Nanobody substitutions against a bacterial UPF0102 protein

The starting design was a 114-residue nanobody (VHH) that sat across strand residues and the end of a helix on its target, the bacterial UPF0102 protein ENM20_04105. All structures and outcomes here were computed, and none was measured.

Target sequence: MSPKTSSFARGRDAEERAAEYLERLGYRIIGRNVRVGRLGEIDLVAYDGEVLVFIEVKARSSKRFGLPEDALTLRKQRRLLEVARAYLSLSGLEGIVCRFDVIALELGAQPPAIRLYRNAFGSEEAL

Starting design: QVQLVETGGGLVQPGGSLRLSCTASGFTFPIVFMTWYRQAPGKQRELVAVIRIPDDKTNYTDSVRGRFTISRDNTKNMVYLQMNSLKPEDTAVYYCNVNMDGSWGQGTQVTVSS

Co-folded model of the target and the binder:
Amino acid sequence: MSPKTSSFARGRDAEERAAEYLERLGYRIIGRNVRVGRLGEIDLVAYDGEVLVFIEVKARSSKRFGLPEDALTLRKQRRLLEVARAYLSLSGLEGIVCRFDVIALELGAQPPAIRLYRNAFGSEEAL
Amino acid sequence: QVQLVETGGGLVQPGGSLRLSCTASGFTFPIVFMTWYRQAPGKQRELVAVIRIPDDKTNYTDSVRGRFTISRDNTKNMVYLQMNSLKPEDTAVYYCNVNMDGSWGQGTQVTVSS
């Protein structure tokens, strides 16, 4: 038994759980670990009805102090905006209404605790 | 499990042509666009061409515009890349992809040598 799971393996598990959760809420996942050139990666891309949603998955092991850790830094928000704009441009989806969601998972909880922050930054709009 | 199988690569002289094919299967999500990427030795994988599934609108990176054509077969979940006027700089492993998803196939080697 290898008790040490790489951060890659834990991140993948969190993303799989996030995707399942979102599907139960009616999201339609259309991409996972979506990479746009050298700009970066989007953890999940999905439709919520007609809205295209870019989703960041955050896994945490602490239940308490660190609630601000569920928010994204302004730097990360800016990076995600850049990646999303490139995604839309390259895919030919400019002008579509989109938004950014964050899912935080507490991996130590049983069952795992999941929090969805819809429209976590910015506003629901065309980019 | 998403499976992507690229074929059609080979060795060709400058100015020649090749047609690449890709079969996508095993996906549980709707495909909304398909892409071709390439990766030359020592370089990052770069986007080459995109086709939107609903309306077949296409886009290309500047270095291949006018020389490469992406197309698809609606009935078979296949995407193609017609590569004309090939140059040594087009030498790379070519990969197809769906929805810019993180799953990848093995790719197909294209070598353009004089």

Numbering runs sequentially along each chain and follows no antibody scheme. In the binder's CDR1, F29 and P30 rested against target strand residue I30, while F33 lay on the target helix at Y87 and S91. In CDR2, R52 contacted target S91 and G92 and hydrogen-bonded to the latter's backbone. In CDR3, M100 met target Y87 and L90, while N99, D101 and G102 hydrogen-bonded to the target backbone at I30 or R32. Framework Q44 touched target R38. Each trial modified the best design so far, called the template.

Trial 1. The D101→Q variant probably bound the target worse than the template, according to the prediction. Binder D101 had hydrogen-bonded to the backbone of target R32, whereas the variant could not be placed reliably. Glutamine is longer and uncharged, and may have fitted that bond poorly. The template was kept.

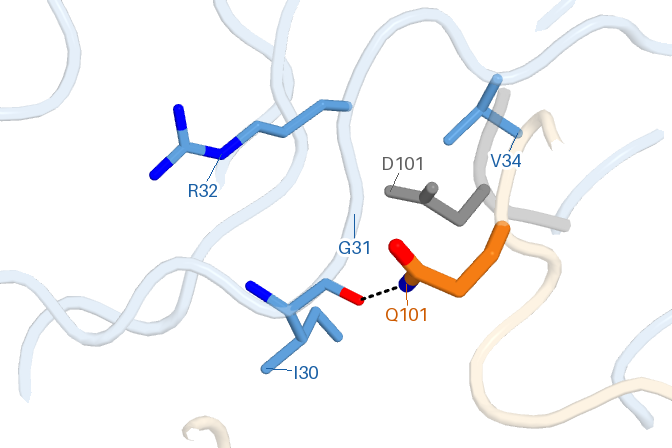
D101→Q is shown beside target I30, G31, R32 and V34, with the old side chain gray, the new one orange and the target's residues blue. Dashes in these pictures mark polar contacts in a single prediction; the description keeps to bonds found in a majority of the models.

Trial 2. After R52→E and N99→Y, predicted affinity stood far below the template's. The old residues had hydrogen-bonded to the target backbone at G92 and I30, respectively, and no dependable pose emerged without them. Glutamate cannot donate hydrogen bonds as arginine does, and tyrosine is much bulkier than asparagine, so either could have been responsible. Both were dropped.

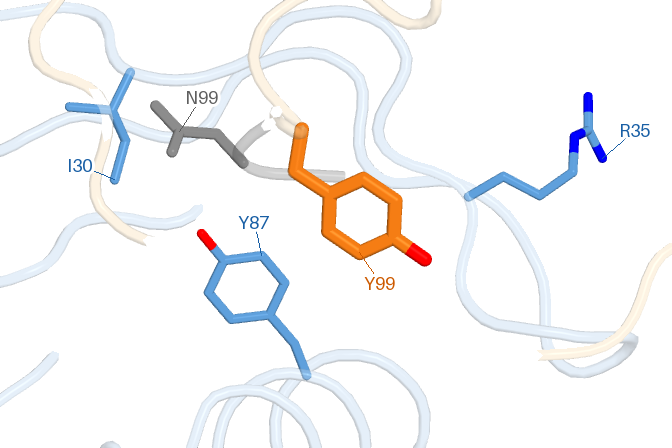
N99→Y is overlaid on the template's pose near target I30, R35 and Y87.

Trial 3. What F33→W, R52→K and G102→K did, basically, was sharply reduce modelled binding. Binder F33 and R52 had covered the end of the target helix, and G102 had paired backbone to backbone with target R32. The variant's position was uncertain. A larger ring, a lost guanidinium group or a side chain crowding the backbone pairing might each have contributed, and none was retained.

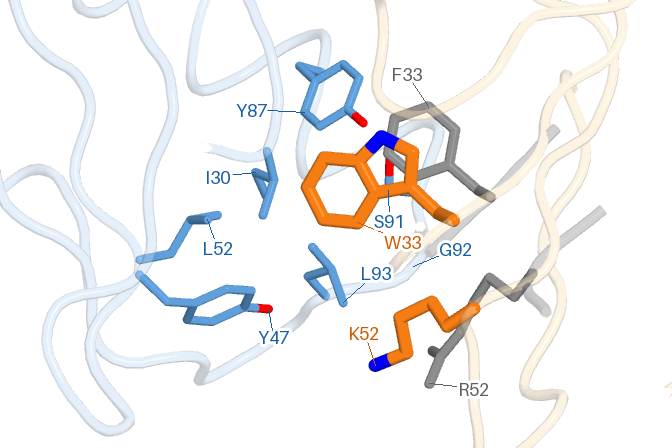
F33→W and R52→K appear with target residues including Y87, S91, G92 and L93.

Trial 4. As for R52→N with M100→W, the binder ended up with far worse predicted binding. Binder R52 had reached target G92 and M100 had nestled against target Y87 and L90, but the new contacts could not be assigned. Asparagine may have fallen short, or rigid tryptophan may not have fitted where flexible methionine did. The template stood.

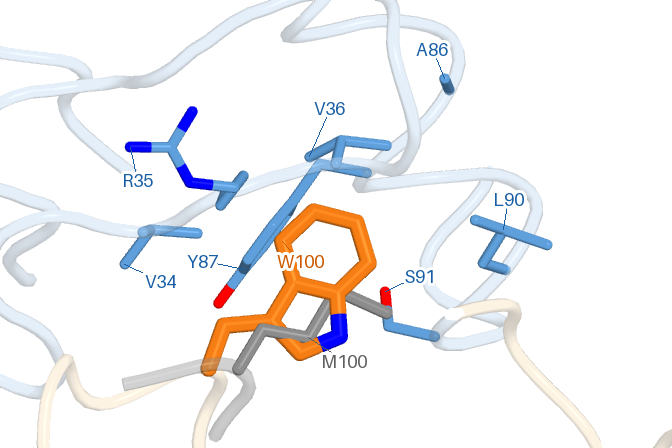
M100→W is superimposed on the template's pose near target V34, R35, Y87 and L90.

Trial 5. Once F29→K was made, the binder was predicted to grip the target far more loosely than the template did. The phenyl ring had lain against target I30, and the lysine variant found no convincing placement. This template may have depended on that nonpolar contact, which a charged side chain would replace poorly. The variant was set aside.

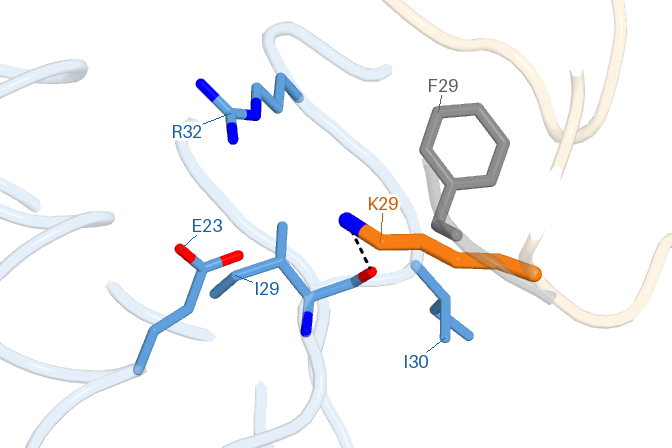
F29→K is drawn with target E23, I29, I30 and R32.

Trial 6. The variant with R52→Y and D101→N was expected to bind far more weakly than the template. Both original side chains had hydrogen-bonded to the target backbone, at G92 and R32, and where their replacements sat was unclear. Altered reach at the first site and lost charge at either were plausible causes. Neither substitution was kept.

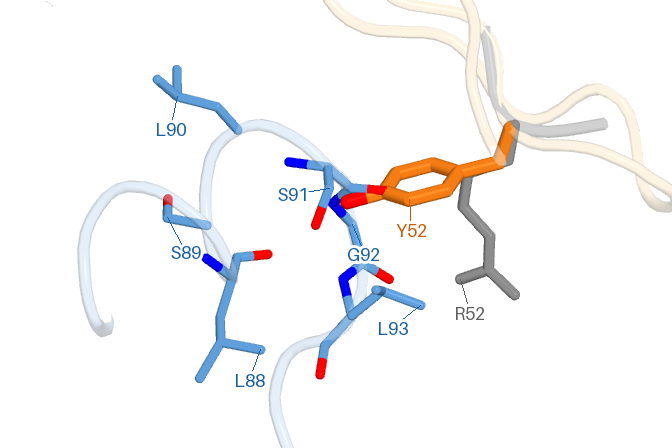
R52→Y is laid onto the template's pose beside target L88 through L93.

Trial 7. The variant carrying N59→V, N99→T and D101→T probably bound far worse, as modelled. Binder N59 had made no consistent contact, whereas N99 and D101 had bonded to the target strand. Short, branched threonines might have missed those backbone partners, although no trustworthy pose was available to show it. All three substitutions were discarded.

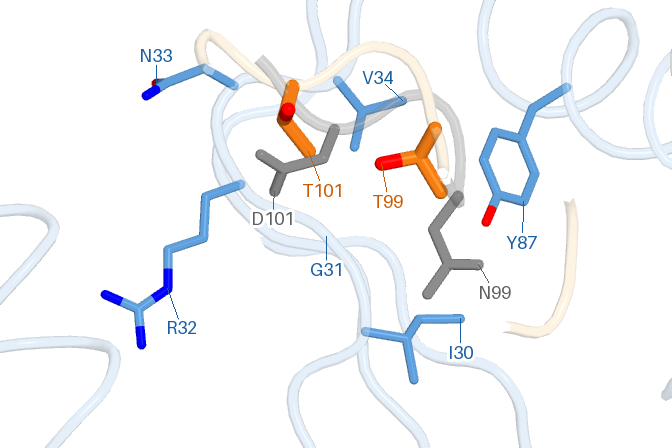
D101→T and N99→T are overlaid on the template's pose with target I30 through V34 and Y87.

Trial 8. Computed affinity after F29→N stood far below that of the template. A small amide replaced the ring that had covered target I30, and the binder had no well-defined placement. As with lysine, this suggested that the template could not spare the hydrophobic contact when nothing else changed. Phenylalanine stayed.

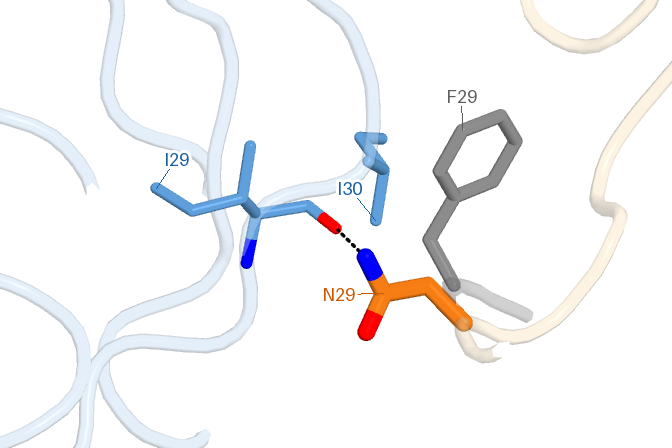
F29→N is shown next to target I29 and I30.

Trial 9. Together, F33→D, V50→I and R52→Y greatly reduced predicted binding. Binder F33 and R52 had rested on the target helix end, while V50 had only grazed target L90. The variant's contacts were unresolved. Burying a charge beside target Y87 could have been costly, but this could not be separated from the other changes. The template was unchanged.

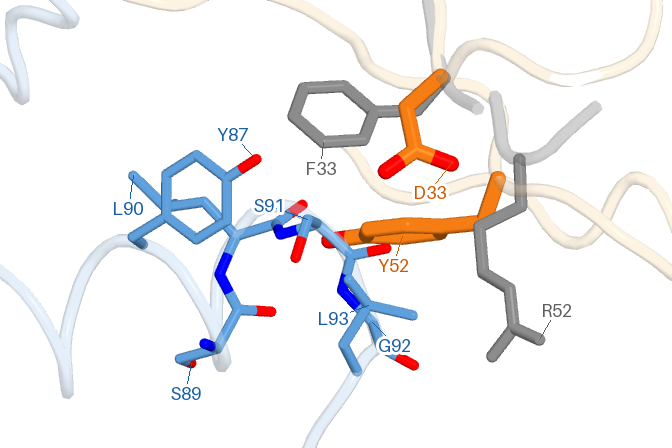
R52→Y and F33→D are superimposed on the template's pose near target Y87 and S89 through L93.

Trial 10. With R52→A and G102→I, the binder ended up binding far worse in the prediction. Alanine could not reproduce arginine's hydrogen bond to target G92, and branched isoleucine may have disturbed the backbone pairing with target R32. No reliable complex distinguished these possibilities, and both substitutions were dropped.

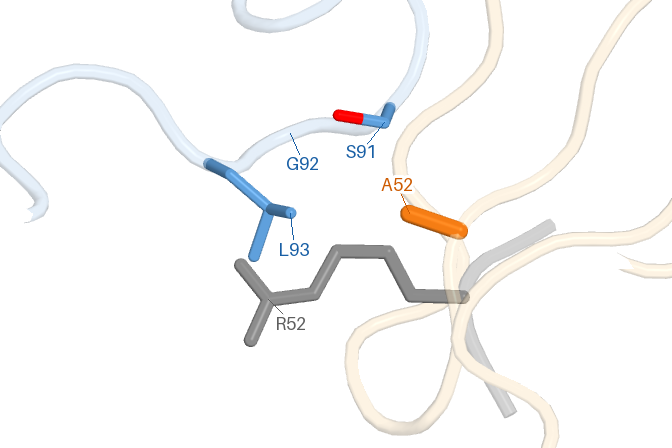
R52→A appears beside target S91, G92 and L93.

Trial 11. Once F33→W was made alone, the modelled grip was far looser than the template's. Phenylalanine had fitted against target Y87 and S91, whereas the tryptophan variant could not be positioned with confidence, perhaps because its ring was too large. This substitution alone could therefore have accounted for trial 3. It was not retained.

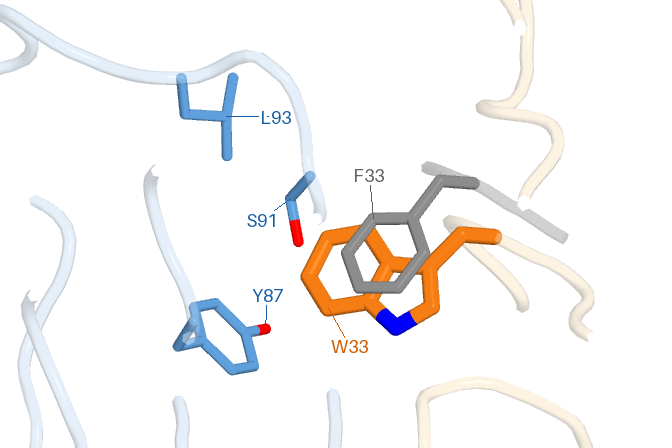
F33→W is drawn with target Y87, S91 and L93.

Trial 12. The variant with P30→D and V32→I was expected to bind more tightly than the template. Binder V32 had only brushed target I30, and the larger isoleucine now pressed against it. Binder P30 had rested on that same residue, whereas aspartate made only glancing contact with it and with target R28. Added nonpolar contact or attraction to the arginine might have explained the gain. This variant became the template.

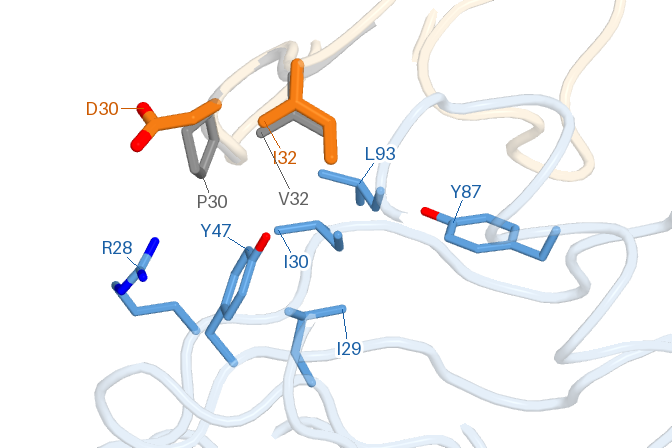
V32→I and P30→D are shown with target residues including R28, I30 and Y47.

Trial 13. The variant carrying F29→K, I32→V and F33→N probably bound better than the new template, by the prediction. Binder K29 lost the contact with target I30, but the restored V32 met target I30, Y87, S91 and L93, where isoleucine had met only I30. Binder N33 exchanged ring packing for a hydrogen bond to target S91. Elsewhere, binder D30 settled against target I30 and Y47, binder R52 moved its hydrogen bond from the backbone of target G92 to that of S89, and binder Q44 left target R38. The interface seemed to have shifted, perhaps letting valine supply the nonpolar contact that F29→K had removed in trial 5. All three substitutions were carried forward, though none could be credited individually.

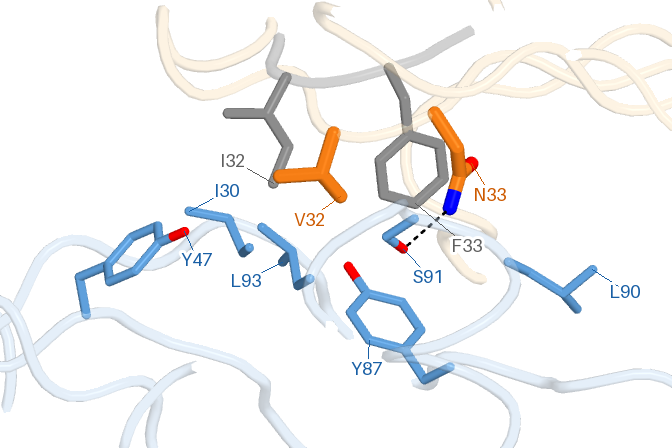
I32→V and F33→N appear among target I30, Y47, Y87, L90, S91 and L93.

Trial 14. Predicted affinity after I53→V stood above that of the template. This CDR2 position only skimmed target S91 both before and after the loss of a methyl group, so the contacts did not explain the gain. The variant became the template.

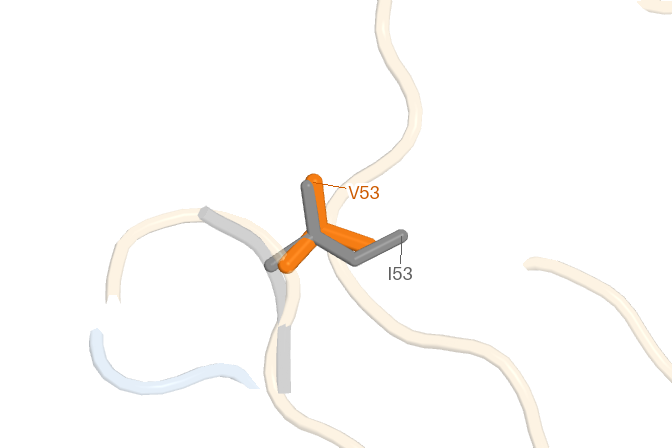
I53→V is shown with no target residue near enough to be drawn.

Trial 15. What V32→G and M100→I did was greatly reduce computed binding. Binder V32 had bridged the target's strand and helix, while M100 had lain against target Y87 and L90 and paired with the backbone of target R35. The variant had no dependable pose. Glycine may have left a cavity, or isoleucine's branching may have hindered the fit. The template was kept.

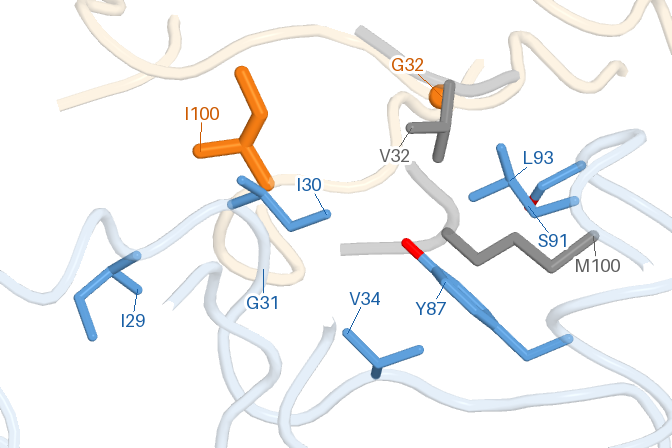
M100→I and V32→G are overlaid on the template's pose near target I30, V34, Y87, S91 and L93.

The best design was that of trial 14, which differed from the start by F29→K, P30→D, F33→N and I53→V. Its interface was confidently modelled, and its predicted binding was far better than the starting design's.

Final design: QVQLVETGGGLVQPGGSLRLSCTASGFTKDIVNMTWYRQAPGKQRELVAVIRVPDDKTNYTDSVRGRFTISRDNTKNMVYLQMNSLKPEDTAVYYCNVNMDGSWGQGTQVTVSS

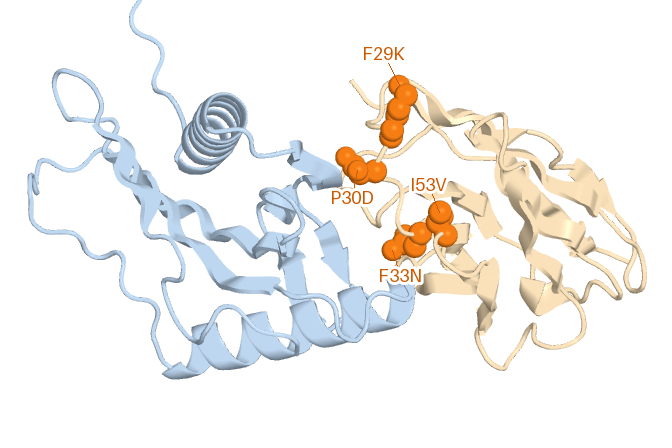
The whole final complex shows the target in pale blue, the binder in pale orange and the side chains that differ from the start as orange spheres.

The predictions favored a binder that held both the target's strand and its helix end. In CDR1, this meant a compact hydrophobic V32 against target I30, Y87, S91 and L93, flanked by an acidic D30 that formed a salt bridge with target R28 and a polar N33 bonded to target S91. In CDR2, the long, positive R52 reached the backbone of target S89 and formed a salt bridge with target E94, and valine was preferred to isoleucine at binder position 53. In CDR3, flexible M100 covered target Y87 and L90 and joined the short, polar N99 and D101 and the tiny G102 in hydrogen-bonding along the target backbone from I30 to R35.

The predictions disfavored tryptophan at binder position 33, glutamine at 101, and a polar residue at 29 introduced alone into the starting design. Every variant that replaced binder R52, N99, M100 or G102, or removed the side chain at 32, also had far weaker predicted binding, though each carried other substitutions that may have shared the blame.